Engineer: The target is a STAS/SEC14 domain-containing protein from Myxococcota.

Target sequence: MWRIEYDPGERLLTMRLRDHVGLVEMRALNRAHARALEATGGDGFRVFVDLRGLHPLDTPSAELLADMKRVAMALEGYGGRAVLVDSATVAMQQRNTTLEDGGDPRELITLEPSEADRWLSS

Starting minibinder sequence: MDADWREFIREVREALPDSSIKVSFRFEEDGFELELVYRADGVSEEDARAVFAKIKALAEARFPGRDIFLRLEL

This is the structural model for those sequences.
Amino acid sequence: MWRIEYDPGERLLTMRLRDHVGLVEMRALNRAHARALEATGGDGFRVFVDLRGLHPLDTPSAELLADMKRVAMALEGYGGRAVLVDSATVAMQQRNTTLEDGGDPRELITLEPSEADRWLSS
Amino acid sequence: MDADWREFIREVREALPDSSIKVSFRFEEDGFELELVYRADGVSEEDARAVFAKIKALAEARFPGRDIFLRLEL
């Protein structure tokens, strides 16, 4: 299951993935993500990604998620990303994806909901 | 970038009260859904419905004939 939302008041793009997300679902999410990025309207925005309960992605799906991260990071208004995970394995996968892109100093990856909440409030 | 989206989002931000009501757009593959999210710091149902109706009218004016799924959640 996946869900993507934009809060124009907070300028916050939220993505949530859980359970099984196969390549068909990832392609649909990618199209919705493109729509959500248009809704930022050239303004500053931040991204929150909740991956708690997500089953491991297959390679093509993981690559597509990495591409979505790159597209968002390339926008002038991109203000950073917080990624909330529930396992060290998923945390490492997300860190490796970012390192392959040369790193993002404005990305937080955390297992702790309170750390994500503090980031969202900053 | 779609100029209609830019202007629509500006109008939505202007229509929002301070921080008492949270609004989000849930994106689907081929459309979006408007959601109101009630905040714990107290907004009447009547006020939330008024904001929803205003944003709905803005969406219908800006995106006539588009698939816009509008939902109020309190």
């Amino acid at each position: 299951m996946w869900r993507i939302e934009y809060d124009p008041g907070e300028r916050l793009l939220t993505m949530r993935l859980r359970d099984h997300v196969g390549l068909v679902e990832m392609r649909a999410l990618n199209r919705a993500h493109a729509r959500a990025l248009e809704a930022t309207g050239g303004d500053g925005f931040r991204v929150f990604v909740d991956l708690r309960g997500l089953h491991p992605l297959d390679t093509p799906s993981a690559e597509l998620l990495a591409d979505m991260k790159r597209v968002a990071m390339a926008l002038e208004g991109y203000g950073g990303r917080a990624v909330l995970v529930d396992s060290a394995t998923v945390a490492m996968q997300q860190r490796n994806t970012t390192l392959e892109d040369g790193g993002d100093p404005r990305e937080l990856i955390t297992l702790e909901p309170s750390e994500a909440d503090r980031w969202l409030s900053s | 970038m779609d100029a209609d989206w830019r202007e629509f989002i500006r109008e939505v931000r202007e229509a929002l009260p301070d921080s008492s009501i949270k609004v989000s757009f849930r994106f689907e593959e081929d459309g979006f859904e408007l959601e109101l999210v009630y905040r714990a710091d107290g907004v009447s149902e009547e006020d939330a419905r008024a904001v929803f109706a205003k944003i709905k009218a803005l969406a219908e004016a800006r995106f006539p004939g588009r698939d816009i799924f509008l939902r109020l959640e309190l």

None of these binders has been made or tested, so all structures and binding effects are computed predictions.

Could R26→L give the binder a tighter hold on the target?

Analyst: No, the predicted hold is looser. In the parent, here the starting design, R26 on the first strand rests against target R3 and E5. Leucine removes a like charge near target R3, yet the candidate has no reliable placement. Arginine's long polar side chain may suit this charged patch better. The parent stays.

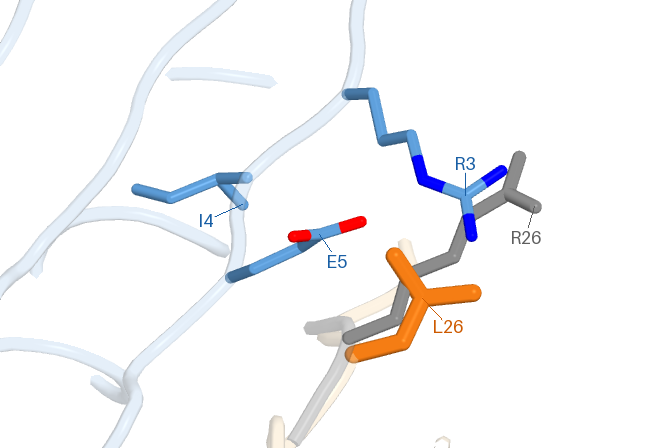
R26→L beside target R3, I4 and E5, with the old side chain gray, the new one orange and target residues blue. Only one of the repeated predictions is pictured each time, with dashes for its possible hydrogen bonds; the text follows the consensus of the predictions, so the two can differ.

Engineer: Should the S24→R candidate bind worse than the parent?

Analyst: Yes, it is expected to bind worse and is set aside. Binder S24, on the first strand, only grazes target E5, Y6 and D7. Arginine could in principle pair with those acids, but its placement is uncertain, and the contacts don't explain the loss.

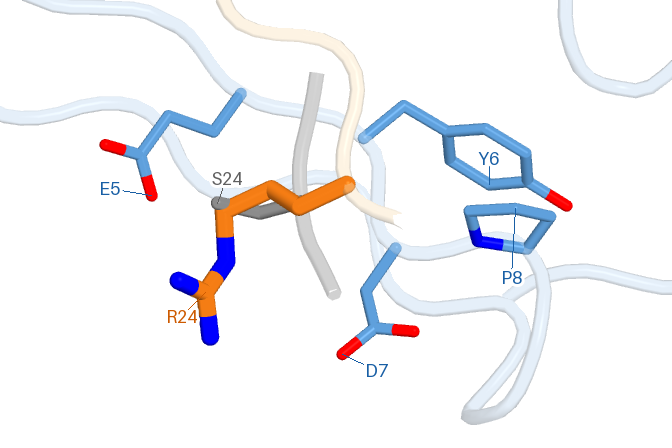
S24→R beside target E5, Y6, D7 and P8.

Engineer: Describe how F27→I + E29→D binds compared with the parent.

Analyst: Far more weakly, by prediction, so neither is kept. Binder F27, on the first strand, pairs its backbone with target I4 and nestles against target helix residues A32, R35, A36 and A39. Binder loop residue E29 touches target A28 and forms a salt bridge with target R31. The shorter replacements may fail to reach, but no dependable complex emerges and their effects can't be separated.

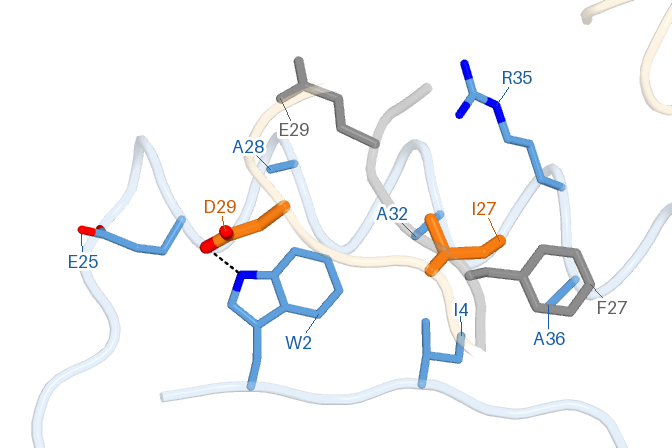
F27→I + E29→D with target I4, A28, A32, R35 and A36.

Engineer: Does binding survive R13→Y + E29→M intact?

Analyst: No, predicted binding weakens greatly, and the parent stands. Binder R13, in the first helix, lies against target P8 and R11 and pairs with target D43. Both substitutions remove a charge used in a salt bridge, which may be why the candidate finds no clear position.

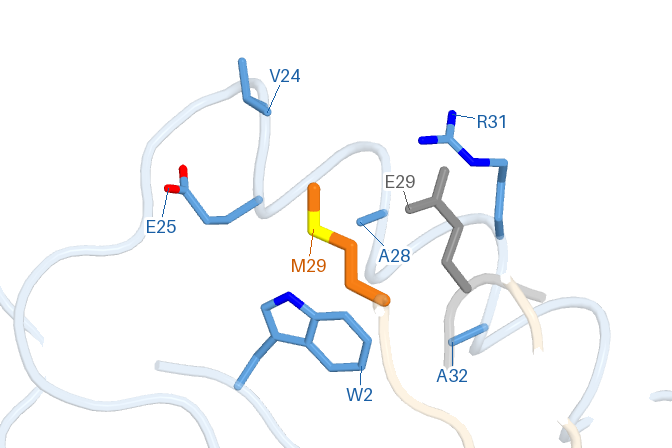
E29→M, overlaid on the parent's pose, near target E25, A28, R31 and A32.

Engineer: True or false: R13→W strengthens binding.

Analyst: False; modelled binding gets much weaker, with no trustworthy pose, and binder R13 stays. Tryptophan removes the like charge beside target R11 but cannot form a salt bridge with target D43. That pairing probably matters more than the repulsion.

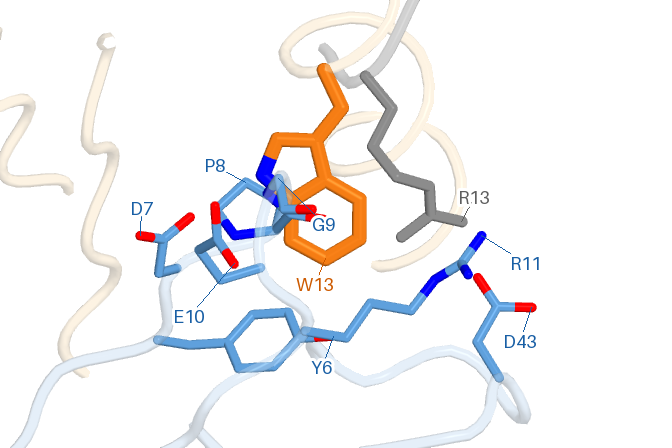
R13→W, overlaid on the parent's pose, near target P8, R11 and D43.

Engineer: Does E29→I favour binding or disfavour it?

Analyst: It strongly disfavours it in the prediction and is dropped. Isoleucine is branched and nonpolar, so it cannot replace the binder loop's salt bridge to target R31. The new contacts are uncertain, but the loss suggests this position prefers a side chain that can reach an opposite charge.

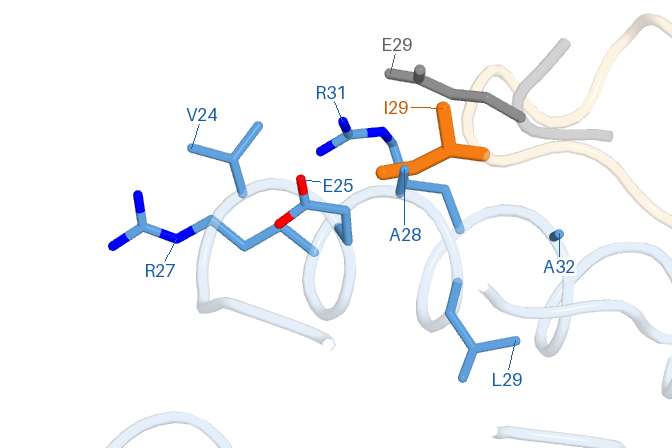
E29→I, overlaid on the parent's pose, near target E25, A28 and R31.

Engineer: Could W5→L + I9→V tighten the binder's hold?

Analyst: Yes, a tighter hold is predicted, and this becomes the parent. Both sit in the binder's first helix. Its W5 touches target E38 and A39, whereas L5 touches target R35 and A39. Binder V9 keeps target P8 and A39 and adds Y6. Elsewhere, binder R6 loses its hydrogen bond to the target G41 backbone, and binder R26 stops touching target R3. Smaller hydrophobic side chains may seat the helix better, though neither can be credited alone.

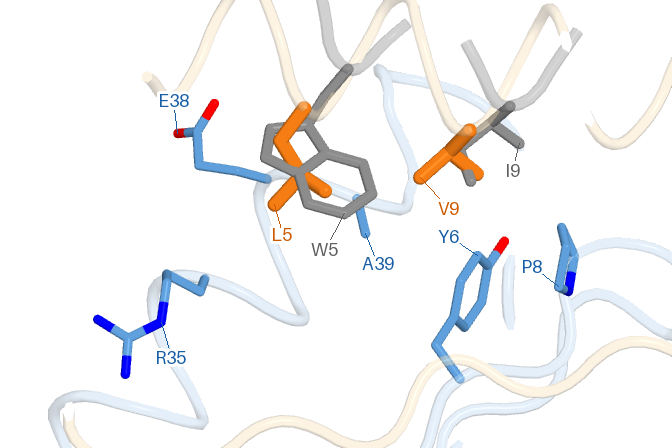
W5→L + I9→V with target Y6, P8, R35, E38 and A39.

Engineer: Should we expect L5→I + F25→L + F27→I to bind worse than this parent?

Analyst: Yes, it is predicted to be worse, so the parent stays. Binder I5 keeps target A39 but loses R35. On the binder's first strand, L25 and I27 preserve the backbone bonds to target Y6 and I4, while I27 trades target A39 for packing against I4. Binder V9 also loses target P8. New salt bridges from binder D2 and E35 to target R35 and R3, respectively, apparently don't compensate for the altered packing.

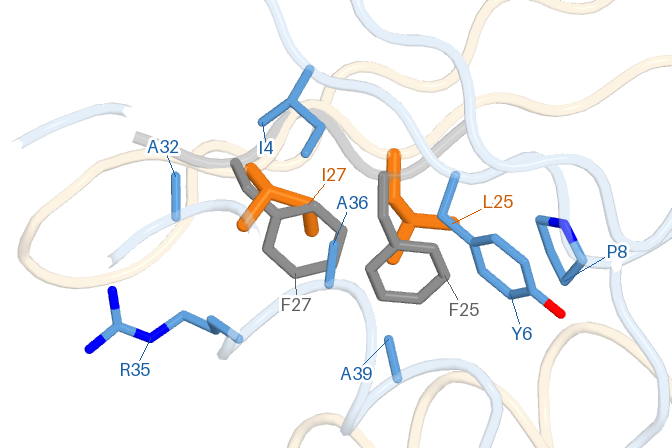
F25→L + F27→I with target I4, Y6, P8, A32, R35, A36 and A39.

Engineer: How does R13→N + F25→Y compare with the parent?

Analyst: Its computed binding is weaker, and it is not kept. Binder Y25 adds packing against target Y6 and A39, but binder N13 merely brushes target P8 and has no salt bridge to target D43. Binder L5 also loses target R35 and A39. The missing bridge is a plausible cause, consistent with R13→W, though it isn't isolated here.

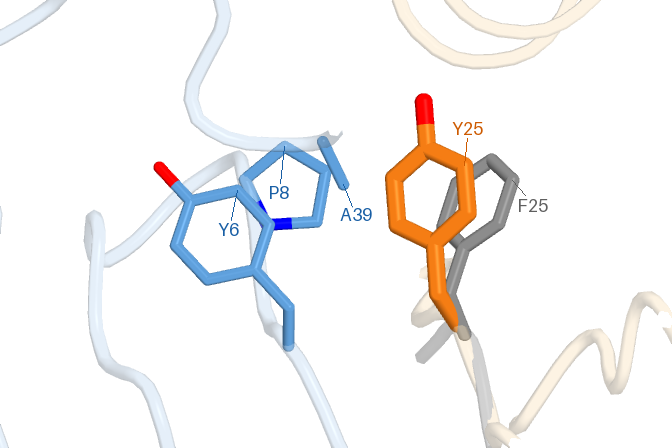
F25→Y with target Y6, P8 and A39.

Engineer: Does the current parent's binding survive S24→R intact?

Analyst: Yes, predicted binding is about the same, and the parent is retained. Binder R24, like the serine, only skims target E5 and Y6, and it forms no salt bridge. This substitution fares worse in the starting design, so its effect seems to depend on the surrounding binder.

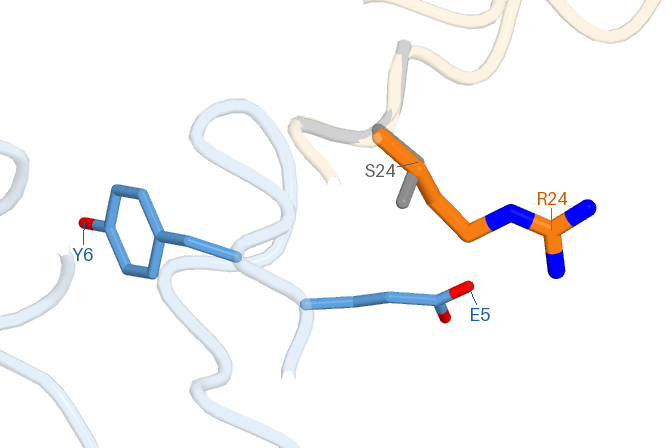
S24→R beside target E5 and Y6.

Engineer: True or false: F25→N + E28→V + E29→L strengthens binding.

Analyst: False; binding is predicted to fall sharply, and all three are discarded. In the parent, F25 rests on target P8, strand residue E28 and loop residue E29 make backbone hydrogen bonds to target R35, and E29 pairs with target R31. The candidate cannot be placed with confidence. Losing the charge at binder position 29 may contribute, as with E29→I.

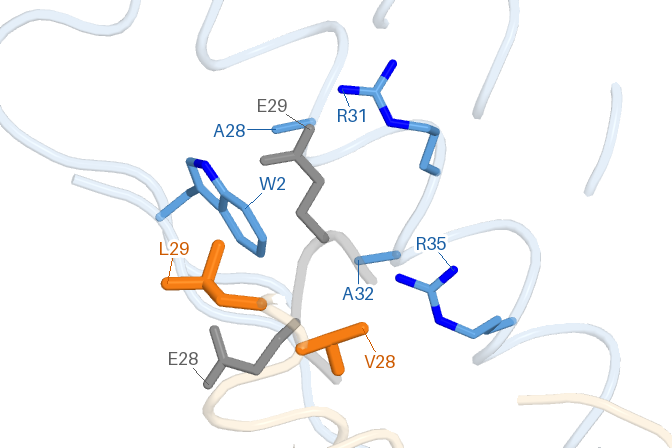
E28→V + E29→L, overlaid on the parent's pose, near target A28, R31 and R35.

Engineer: Does F32→P favour binding or disfavour it?

Analyst: It favours it, by prediction, and this candidate becomes the parent. Neither residue at this binder loop position makes lasting contact with the target. Elsewhere, binder S24 gains a hydrogen bond to target E5 and binder R26 regains target R3, while binder V23 and F27 lose target P8 and A39, respectively. Proline restricts the backbone and may shift how the neighbouring strand meets the target, but the contacts give no direct explanation.

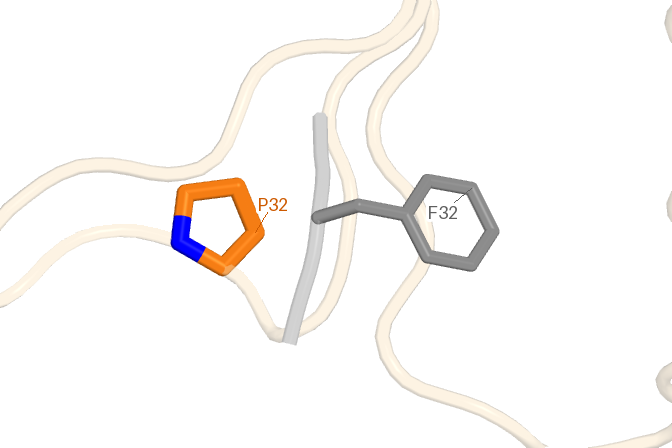
F32→P, with the old binder overlaid on the new pose and no target residue near enough to draw.

Engineer: Could V23→L + S24→R + E29→K give a tighter hold?

Analyst: Yes, the modelled hold is tighter, and all three are carried forward. Binder strand residue 23 hardly meets the target either way. Binder R24 replaces serine's hydrogen bond with salt bridges to target E5 and D7. In this parent, E29 has different neighbours than before: it pairs its backbone with target W2 and sits beside the like-charged target E25. Lysine keeps that backbone bond and turns the repulsion into a salt bridge. Binder I21 also gains a backbone bond to target G9. Better charge matching probably helps, though no substitution is isolated.

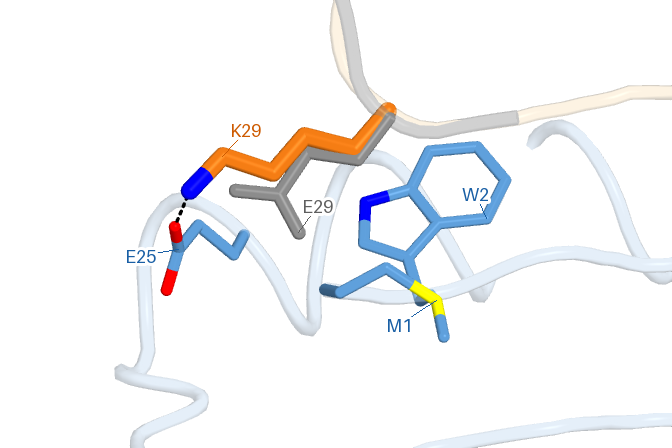
E29→K with target M1, W2 and E25.

Engineer: Should R6→Y + R13→Y + E28→I bind worse than the new parent?

Analyst: Yes, far worse by prediction, so the parent stays. Its R6, in the first helix, scarcely reaches target E38. Its R13, however, bonds to the target T40 backbone and pairs with target D43, and its E28 pairs with target R3. The candidate has no convincing placement, plausibly because those charges are gone.

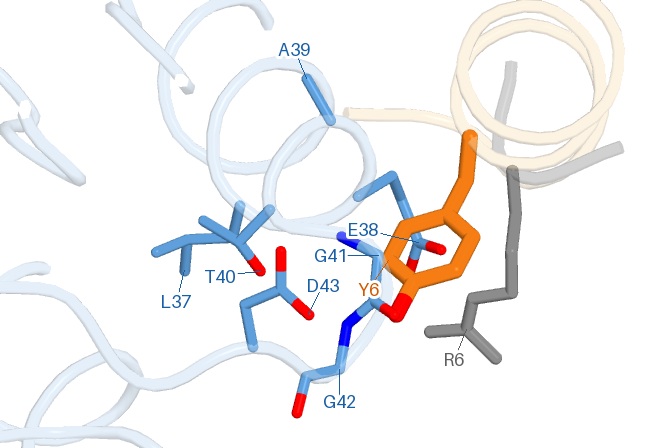
R6→Y, overlaid on the parent's pose, near target E38, A39, T40 and G41.

Engineer: Describe how R6→Q + R13→I binds relative to the parent.

Analyst: It is expected to bind much more weakly and is dropped. Binder Q6 only grazes target A39, T40 and G41, while binder I13 makes no stable contact, giving up target T40 and D43. Binder L5 and V9 lose some packing, and the bond from binder I21 to target G9 disappears. Loss of binder R13 is again the likely cause, though Q6 may contribute.

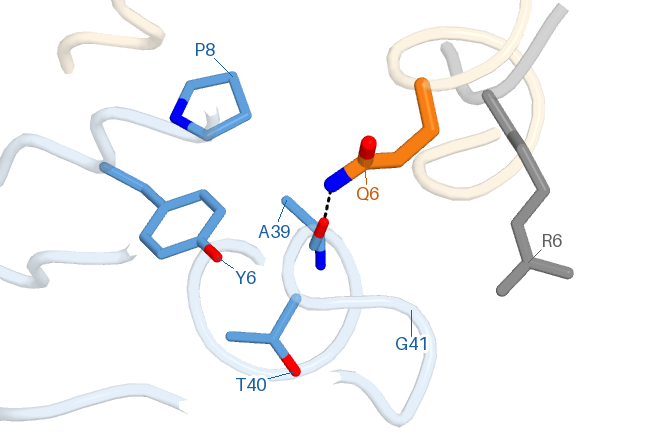
R6→Q, with the old binder overlaid on the new pose, near target A39, T40 and G41.

Engineer: Does binding survive F27→W intact?

Analyst: No, it weakens greatly in the prediction, and phenylalanine stays. Binder W27 keeps the backbone bond to target I4 and the contacts with target A32, R35 and A36, and adds packing against target W2 and I4. However, binder I21 loses its bond to target G9. The larger ring may displace the strand, but the contacts don't account for so large a drop.

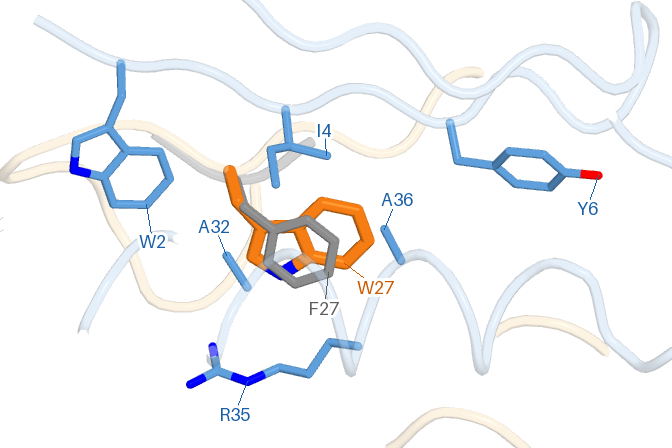
F27→W with target W2, I4, A32, R35 and A36.

Engineer: Which design is best overall?

Analyst: The one carrying W5→L + I9→V + V23→L + S24→R + E29→K + F32→P. It is predicted to bind far better than the start, with a confidently modelled interface.

Final sequence: MDADLREFVREVREALPDSSIKLRFRFEKDGPELELVYRADGVSEEDARAVFAKIKALAEARFPGRDIFLRLEL

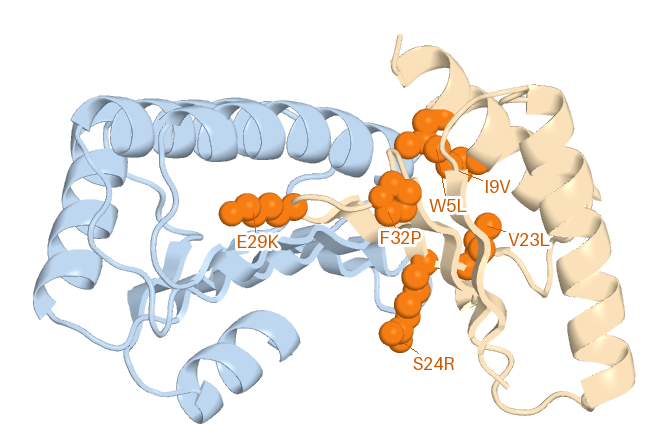
The whole final complex, with the target pale blue, the binder pale orange and side chains that differ from the start as orange spheres.

Engineer: What does this target want from a binder?

Analyst: The predictions favour backbone pairing along the target's first strand and the loop after it, with binder I21, F25, F27 and K29 bonding to target G9, Y6, I4 and W2, respectively. Beside that, they favour moderate hydrophobic side chains, binder L5 and V9, and phenylalanines at binder positions 25 and 27, together covering the target helix from A32 to A39.

Around this patch, they favour long, complementary charges: binder R13 for target D43, binder R24 and R26 for target E5, with R24 also reaching target D7, binder E28 for target R3, and binder K29 for target E25. Proline is favoured at binder position 32, away from the interface, and the pairings of binder R24 and K29 appear only in designs that carry it.

They argue against replacing binder R13, putting leucine at 26 or a nonpolar residue at 29, and enlarging F27 to tryptophan. Candidates with isoleucine at 27 also fare worse, though always alongside other substitutions.